The target was a DUF4168 domain-containing protein from Idiomarinaceae.

Target sequence: MKRTMIASLMAAMFATAPALAQQSEADQQAAAQAQMEQMANAEITDEHIEKFVVALDEIETINESFVAQLESVESQEEAQQLQIEAQREMVSAVEEAGLSVEEYNTVAYRMQSDPEIRDAVEAEREEQESDS

Starting antibody Fv, with heavy chain (HC) and light chain (LC) each numbered sequentially: VH: QVQLQQSDAELVKPGASVKISCKASGYSITLLKMHWVKQKPEQGLEWIGYILPISDKIKYNEKFKGKATLTADKSSSTAYMQLNSLTSEDSAVYFCKMGGGAYWGQGTTLTVSS VL: DIVMTQSQKFMSTSLGNRVSVTCKASQNVGNRLAWFQQKPGQSPKTLIYSASKRVSGVPDRFTGSGSGTDFTLTINNVQSEDLAEYFCQQNGRVPNTFGGGTKLEIK

Here is the predicted structure of the unmutated complex.
């Protein structure tokens, strides 16, 4: 549970980083801190958790495929192209599950420090696996 | 500009162990295989194995299983190769190589002498 | 293990000429073939990967061709700095294996 979700979250959490890269280092730190405060205070509903689990399952599949493809990669450019494509597929999976990237990242961020959110996500994963 | 900087030459006694480092600057080692290669003048080039740091997947040439141990530290962008139970047959230049080989380290000379 | 054979151990040429270094694999390796240049006292430098793809910064006078079992590195308009040893390597099967090398001399 924790190992799987932590690995997947690293790829998803950095989806918004390119927008911040064009600013000064001080501005980037301030924007990142404000975003973290927003995520810490956001309300997370049962619907958010249901959709998050749908997205997370697909993201884990995309990540496994990405890592497998890296075994045949020779160049830095090839590796970066595969990473960009995997990120696009992950964003698409989040949106198809009915979440914005911001909503997904909020749940992912909160799981790191909030055991109630972690437990709710785990319970939902078990429920969705039994329904399939 | 990516550069691979290897640790300094080593002079060691038989039976010892050595750990050679390979630090990448200008690019993270996370997404590319880090390969290790042995070179002796009379024996040419031998592939030792690789580690893929994002997954910690490792492949060894069977000849070097038990002799070499590959690790990586993604946060410091450094790969390591430990060589155990050294003998004079392990005296060689050892190279790290990232990916298909666009980037090679400068080599680390190991001399095993009693 | 896949044996990589470079049948020419030494080649001699003049500046401006065209030379071809050959490499034969004992089994089909597809396009999983690289070419390296090593100058005396230096680490190897990769010229070609995936049989024909030139590494960024390598002069376009170096070209790789072939697939399967037969591969060629062609050096057009040979320059004095091309004095080196050239190795092929397959990386399609474990263990990856190198050719014995071809030393290029310039008269």
């Amino acid at each position: 549970m924790k190992r799987t979700m932590i690995a997947s979250l690293m790829a998803a959490m950095f989806a918004t980083a390119p927008a911040l890269a064009q600013q000064s280092e001080a501005d980037q730190q301030a924007a990142a801190q404000a975003q973290m405060e927003q995520m810490a205070n956001a309300e997370i509903t049962d619907e958010h958790i249901e959709k998050f689990v749908v997205a997370l399952d697909e993201i884990e599949t995309i990540n496994e495929s990405f890592v497998a493809q890296l075994e045949s990669v020779e160049s830095q450019e090839e590796a970066q192209q595969l990473q960009i494509e995997a990120q696009r597929e992950m964003v698409s999976a989040v949106e198809e599950a009915g979440l914005s990237v911001e909503e997904y990242n909020t749940v992912a961020y909160r799981m790191q420090s909030d055991p109630e959110i972690r437990d709710a996500v785990e319970a939902e994963r078990e429920e969705q696996e039994s329904d399939s | 500009q990516v550069q691979l900087q290897q640790s300094d030459a080593e002079l060691v006694k038989p039976g010892a162990s050595v750990k050679i480092s390979c630090k990448a600057s200008g690019y993270s080692i996370t997404l590319l295989k880090m390969h290790w290669v042995k070179q002796k003048p009379e024996q040419g080039l031998e592939w030792i194995g690789y580690i893929l740091p994002i997954s910690d997947k490792i492949k060894y040439n069977e000849k070097f299983k038990g002799k070499a141990t590959l690790t990586a530290d993604k946060s410091s962008s450094t790969a390591y190769m430990q060589l155990n139970s050294l003998t004079s047959e392990d005296s060689a230049v050892y190279f790290c190589k990232m990916g298909g080989g666009a980037y090679w380290g400068q080599g680390t000379t190991l001399t095993v002498s009693s | 293990d896949i044996v990589m054979t470079q049948s020419q151990k030494f080649m001699s040429t003049s500046l401006g000429n065209r030379v071809s270094v050959t490499c034969k694999a004992s089994q089909n390796v597809g396009n999983r073939l690289a070419w390296f240049q090593q100058k005396p006292g230096q680490s190897p430098k990769t010229l070609i990967y995936s049989a024909s793809k030139r590494v960024s910064g390598v002069p376009d006078r170096f070209t790789g061709s072939g697939s399967g079992t037969d591969f060629t590195l062609t050096i057009n308009n040979v320059q004095s700095e091309d004095l080196a040893e050239y190795f092929c390597q397959q990386n399609g099967r474990v263990p990856n294996t190198f050719g014995g090398g071809t030393k290029l001399e310039i008269k």

All structures and effects were computed rather than measured, and each effect reflects how favorable the predicted interface appeared.

## Trial 1: HC position 33

Changing HC lysine 33 to proline greatly reduced predicted binding. Lys33, in CDR-H1, had packed against target Glu71 and hydrogen-bonded to its backbone. Proline cannot donate that bond and restricts the loop, which may explain why no reliable binding mode emerged. The starting design remained the parent sequence.

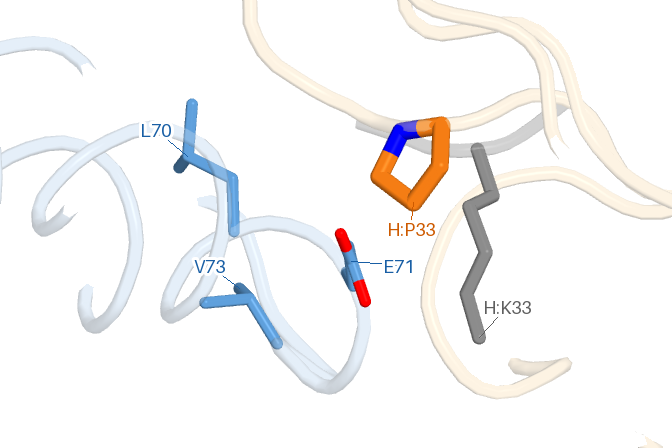
HC lysine 33 to proline near target Leu70, Glu71 and Val73, with the old side chain gray, the new one orange and target residues blue. The close-ups each come from a single predicted structure, whose polar contacts are dashed; the text goes by what most predictions agree on, which may be fewer bonds.

## Trial 2: HC position 54

With HC isoleucine 54 changed to tryptophan, predicted binding was essentially unchanged. In CDR-H2, Ile54 had touched only target Leu70. The larger ring also reached Leu9, Ala12, Met13 and Phe66 and hydrogen-bonded to Asn63. Lost LC contacts, including the salt bridge from LC Lys53 to target Glu78, may have offset these gains. The change was not kept.

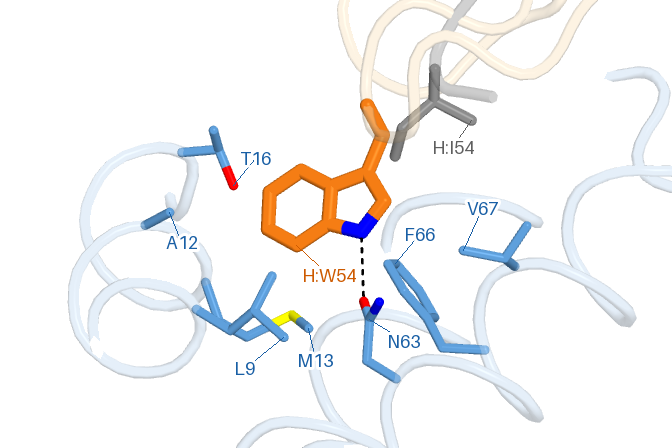
HC isoleucine 54 to tryptophan near target Leu9, Ala12, Met13, Asn63 and Phe66.

## Trial 3: HC position 99

The change of HC glycine 99 to leucine was predicted to impair binding severely. Gly99, in CDR-H3, had only grazed target Glu74, but its neighbor HC Gly100 formed a backbone hydrogen bond with that residue. The variant could not be placed reliably, so its contacts offered no explanation, and it was discarded.

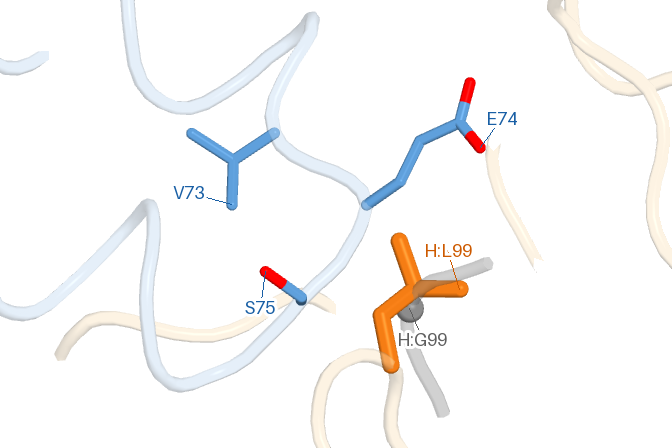
HC glycine 99 to leucine beside target Val73, Glu74 and Ser75.

## Trial 4: HC positions 31 and 100, LC position 32

Together, HC leucine 31 to proline, HC glycine 100 to arginine and LC arginine 32 to phenylalanine sharply reduced predicted binding. Leu31 had rested on target Phe66, Leu70, Ala79 and Gln83, while Gly100 and Arg32 had held target Glu74 by a backbone bond and a salt bridge, respectively. Phenylalanine cannot pair with a charge, but any of the changes could have been responsible. No credible complex was obtained, and none was kept.

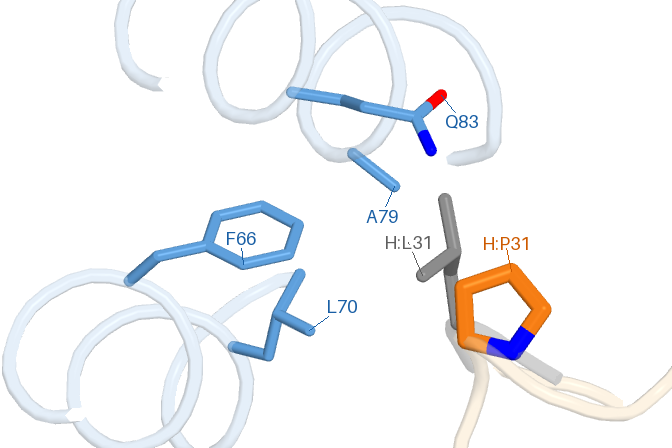
HC leucine 31 to proline near target Phe66, Leu70, Ala79 and Gln83, with the variant overlaid on the parent's pose.

## Trial 5: HC positions 33 and 57, LC position 32

Predicted binding fell steeply with HC lysine 33 to arginine, HC lysine 57 to arginine and LC arginine 32 to lysine. Both HC lysines had engaged target Glu71, and LC Arg32 had bonded to Glu74 and the backbone of Ser72. Every charge was preserved, yet the variant had no dependable pose, suggesting that side-chain reach or shape mattered at one or more of these sites. The parent sequence was retained.

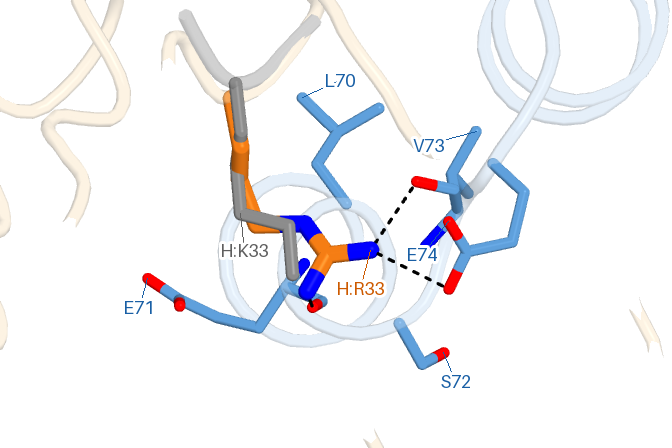
HC lysine 33 to arginine beside target Leu70 through Glu74.

## Trial 6: HC positions 54, 99 and 102

Combining HC isoleucine 54 to tryptophan, glycine 99 to leucine and alanine 102 to aspartate improved predicted binding. Trp54 spread over target Ala12, Met13, Phe66 and Leu70 and bonded to Asn63, while Leu99 packed against Glu74. Asp102, like the alanine before it, made no consistent contact.

Alone, Trp54 had been neutral and Leu99 harmful, so the effects evidently depended on context, in a way the contacts did not explain. This variant became the parent sequence.

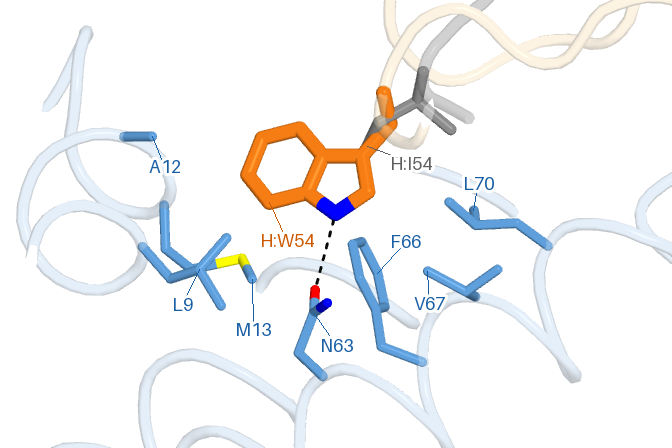
HC isoleucine 54 to tryptophan among target Ala12, Met13, Asn63, Phe66 and Leu70.

## Trial 7: HC positions 52, 56 and 57

Changing HC leucine 52 to phenylalanine, aspartate 56 to glycine and lysine 57 to serine was predicted to impair binding greatly. Leu52 had packed against target Leu70, Lys57 had formed a salt bridge with Glu71, and Asp56 had made no lasting contact. The combination may have altered the shape of CDR-H2, but its placement was too uncertain to tell. It was set aside.

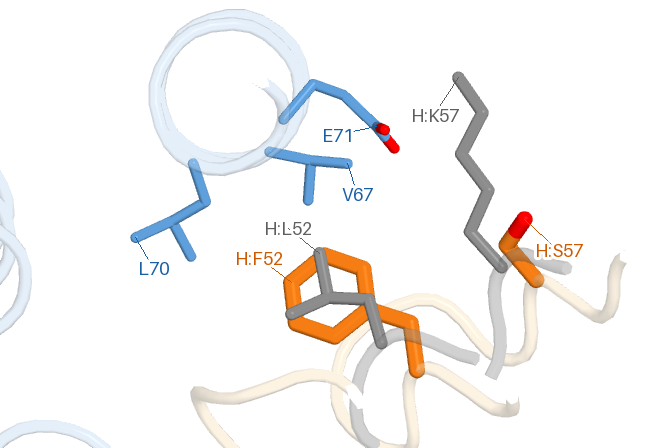
HC leucine 52 to phenylalanine and lysine 57 to serine near target Val67, Leu70 and Glu71.

## Trial 8: HC positions 27, 32 and 57

Predicted binding was improved by HC tyrosine 27 to phenylalanine, leucine 32 to tyrosine and lysine 57 to serine. Position 27 lost its contact with target Gln76, whereas the larger Tyr32 kept its own and extended to Ala79. Ser57 replaced the salt bridge to target Glu71 with a hydrogen bond, and HC Tyr50 now bonded to Glu71 too, perhaps using space the lysine had vacated.

No single change could be credited, but that salt bridge was dispensable in this setting. The variant became the parent sequence.

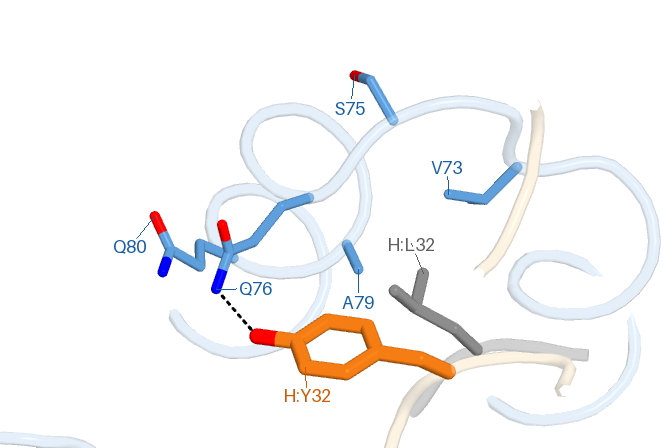
HC leucine 32 to tyrosine near target Gln76, Ala79 and Gln80.

## Trial 9: HC position 54

The change of HC tryptophan 54 to threonine greatly reduced predicted binding. Threonine retained contact with target Leu70 but lost Leu9, Ala12, Met13, Phe66 and the bond to Asn63. A small side chain apparently could not cover this broad, mostly nonpolar surface, on which the parent sequence now seemed to depend. Trp54 was kept.

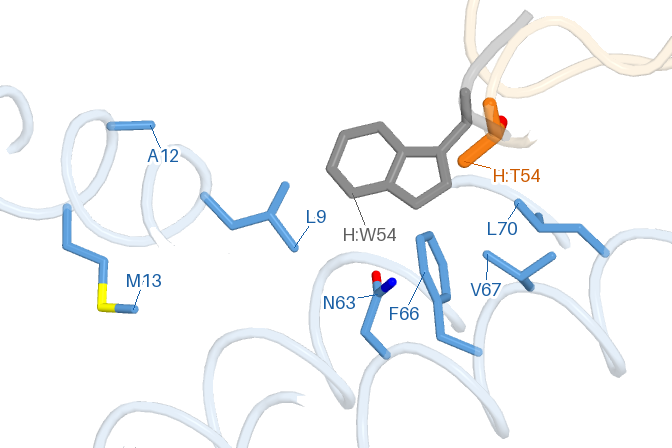
HC tryptophan 54 to threonine near target Leu9, Ala12, Met13, Asn63, Phe66 and Leu70.

## Trial 10: HC positions 52, 54 and 100

With HC leucine 52 to phenylalanine, tryptophan 54 to leucine and glycine 100 to serine, predicted binding was reduced. Phe52 preserved the packing on target Leu70 and Glu71, and Ser100 added hydrogen bonds to Glu74. However, Leu54 touched only target Val67, and HC Leu31 lost Phe66 and Gln83. The lost nonpolar packing probably outweighed the new bonds, although the changes were not separated. None was carried forward.

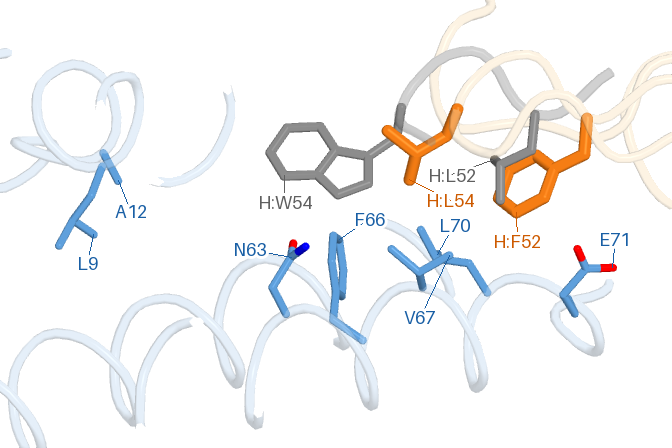
HC tryptophan 54 to leucine and leucine 52 to phenylalanine near target Phe66, Val67, Leu70 and Glu71.

## Trial 11: HC positions 30, 55 and 103

A large drop in predicted binding followed HC threonine 30 to glutamine, serine 55 to isoleucine and tyrosine 103 to glutamine. Gln30 gained contact with target Thr16, Ile55 touched Val67 as serine had, and position 103 lost a marginal contact with Gln76. HC Trp54 also slipped off target Leu70, but these modest differences did not readily explain so large an effect. The variant was discarded.

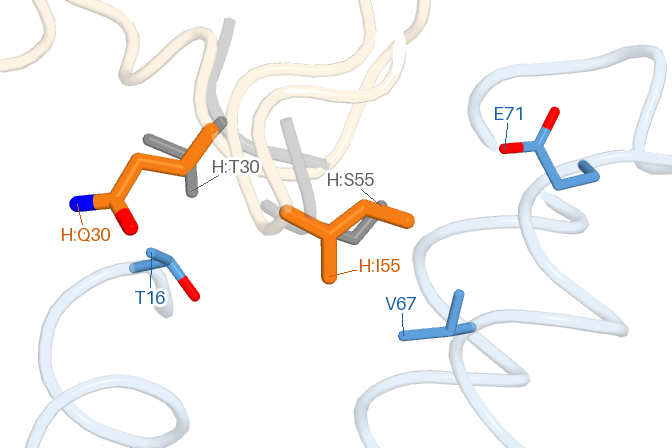
HC serine 55 to isoleucine and threonine 30 to glutamine near target Thr16, Val67 and Glu71.

## Trial 12: HC position 98

Changing HC methionine 98 to tyrosine was predicted to impair binding severely. The flexible methionine had packed against target Gln76, which the ring scarcely reached. HC Gly100 also lost its backbone bond to target Glu74, and HC Trp54 its contact with Leu70, suggesting that the rigid ring disturbed the seating of CDR-H3 and the wider interface. Met98 was retained.

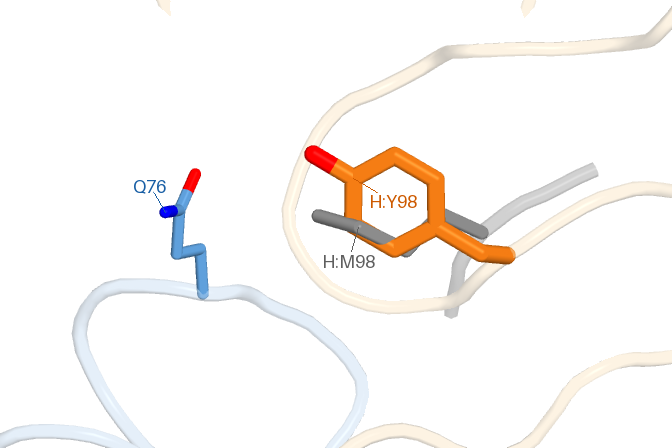
HC methionine 98 to tyrosine beside target Gln76.

## Trial 13: HC position 31

The change of HC leucine 31 to isoleucine improved predicted binding. In the parent sequence, Leu31 touched only target Phe66 and Gln83. Isoleucine kept these and recovered Leu70 and Ala79, while HC Tyr32 gained a hydrogen bond to target Gln80. The two side chains are equal in size, so branching nearer the backbone probably gave a better fit against this helical surface. The variant became the parent sequence.

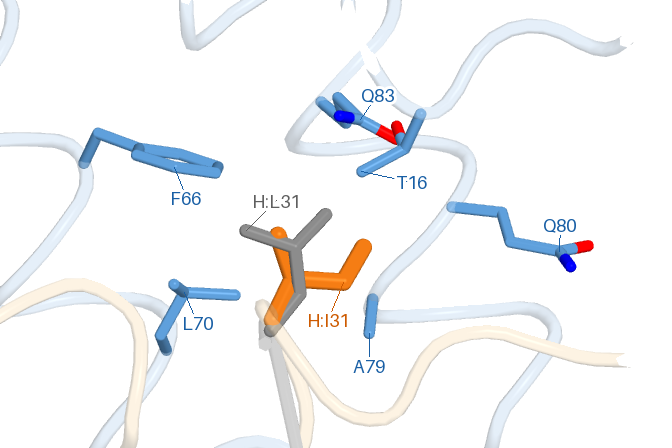
HC leucine 31 to isoleucine among target Phe66, Leu70, Ala79, Gln80 and Gln83.

## Trial 14: HC positions 32, 100 and 102

Predicted binding was greatly reduced by HC tyrosine 32 to tryptophan, glycine 100 to tyrosine and aspartate 102 to threonine. Tyr32 had hydrogen-bonded to target Gln76 and Gln80, and Gly100 to the Glu74 backbone. By this stage, Asp102 also packed against target Ser75 and Gln76 and bonded to the latter's backbone. Added bulk or lost polar groups could have disrupted this network, but no trustworthy pose was available to show which. The changes were dropped.

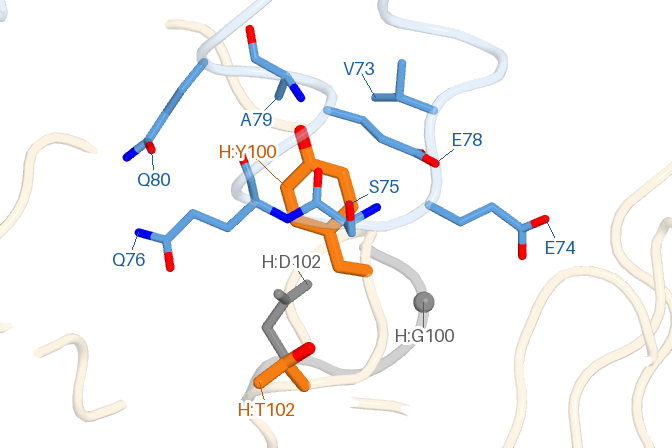
HC glycine 100 to tyrosine and aspartate 102 to threonine near target Glu74, Ser75 and Gln76, with the variant overlaid on the parent's pose.

## Trial 15: HC positions 31, 57 and 102

Together, HC isoleucine 31 to methionine, serine 57 to lysine and aspartate 102 to alanine were predicted to impair binding greatly. They replaced the branched side chain resting on target Phe66 and Leu70, the hydroxyl bonded to Glu71 and the aspartate at Gln76. Lys57 and Ala102 had been tolerated in the starting design, but this variant could not be positioned with confidence, and the cause remained unresolved. The parent sequence stood.

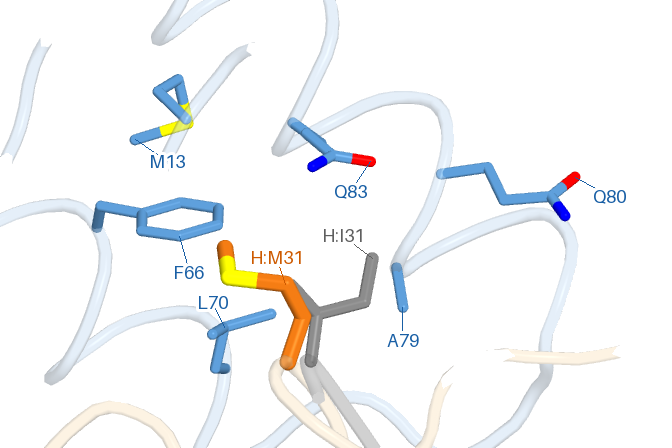
HC isoleucine 31 to methionine near target Phe66, Leu70, Ala79 and Gln83, with the variant overlaid on the parent's pose.

## Trial 16: HC position 33

Changing HC lysine 33 to leucine reduced predicted binding. Leucine packed against target Leu70 and Glu71 but could not supply the hydrogen bond to the Glu71 backbone. The antibody shifted, and despite some new packing, HC Ile31 lost target Phe66 and Leu70, and HC Tyr32 its bond to Gln76. As with proline, the result suggested that lysine's amino group helped fix the antibody in position. Lys33 was kept.

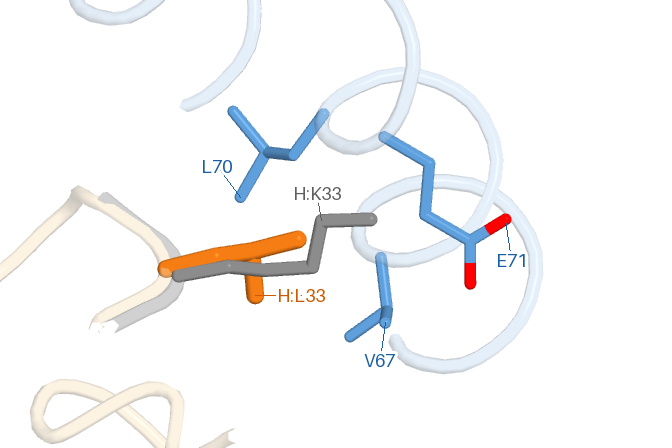
HC lysine 33 to leucine near target Val67, Leu70 and Glu71, with the parent overlaid on the new pose.

## What the target favored

The best design came from trial 13, with a confidently modelled interface and predicted binding greatly improved over the start. It carried HC Phe27, Ile31, Tyr32, Trp54, Ser57, Leu99 and Asp102, with the LC unaltered.

Final sequence: VH: QVQLQQSDAELVKPGASVKISCKASGFSITIYKMHWVKQKPEQGLEWIGYILPWSDSIKYNEKFKGKATLTADKSSSTAYMQLNSLTSEDSAVYFCKMLGGDYWGQGTTLTVSS VL: DIVMTQSQKFMSTSLGNRVSVTCKASQNVGNRLAWFQQKPGQSPKTLIYSASKRVSGVPDRFTGSGSGTDFTLTINNVQSEDLAEYFCQQNGRVPNTFGGGTKLEIK

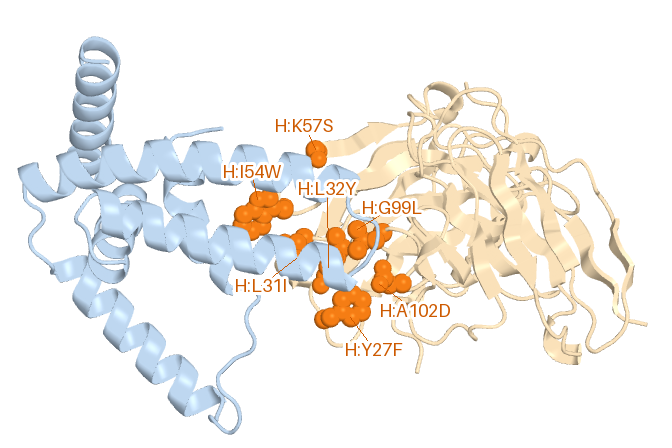
The final complex, with the target pale blue, the antibody pale orange and side chains that differ from the start shown as orange spheres.

On the target's helices, the predictions favored a large aromatic side chain at HC 54, covering target Leu9, Ala12, Met13, Phe66 and Leu70 while bonding to Asn63. They also favored isoleucine at HC 31, fitted against target Phe66, Leu70, Ala79 and Gln83.

The polar part of the site was best served by well-placed hydrogen bonds. HC Lys33, Tyr50 and Ser57 engaged target Glu71, while HC Tyr32 and Asp102 bonded to Gln76, with the flexible HC Met98 packed alongside. Target Glu74, in a loop, was held by the HC Gly100 backbone, LC Arg32 and LC Asn91, and target Glu78 paired with LC Lys53.

The predictions disfavored shrinking HC Trp54, replacing HC Lys33 with proline or leucine, and placing tyrosine at HC 98. Large side chains at HC 100 and replacements of LC Arg32 also fared poorly, though they were tested only in combinations. HC Leu99 was disfavored alone and was accommodated only in designs that also carried HC Trp54 and Asp102.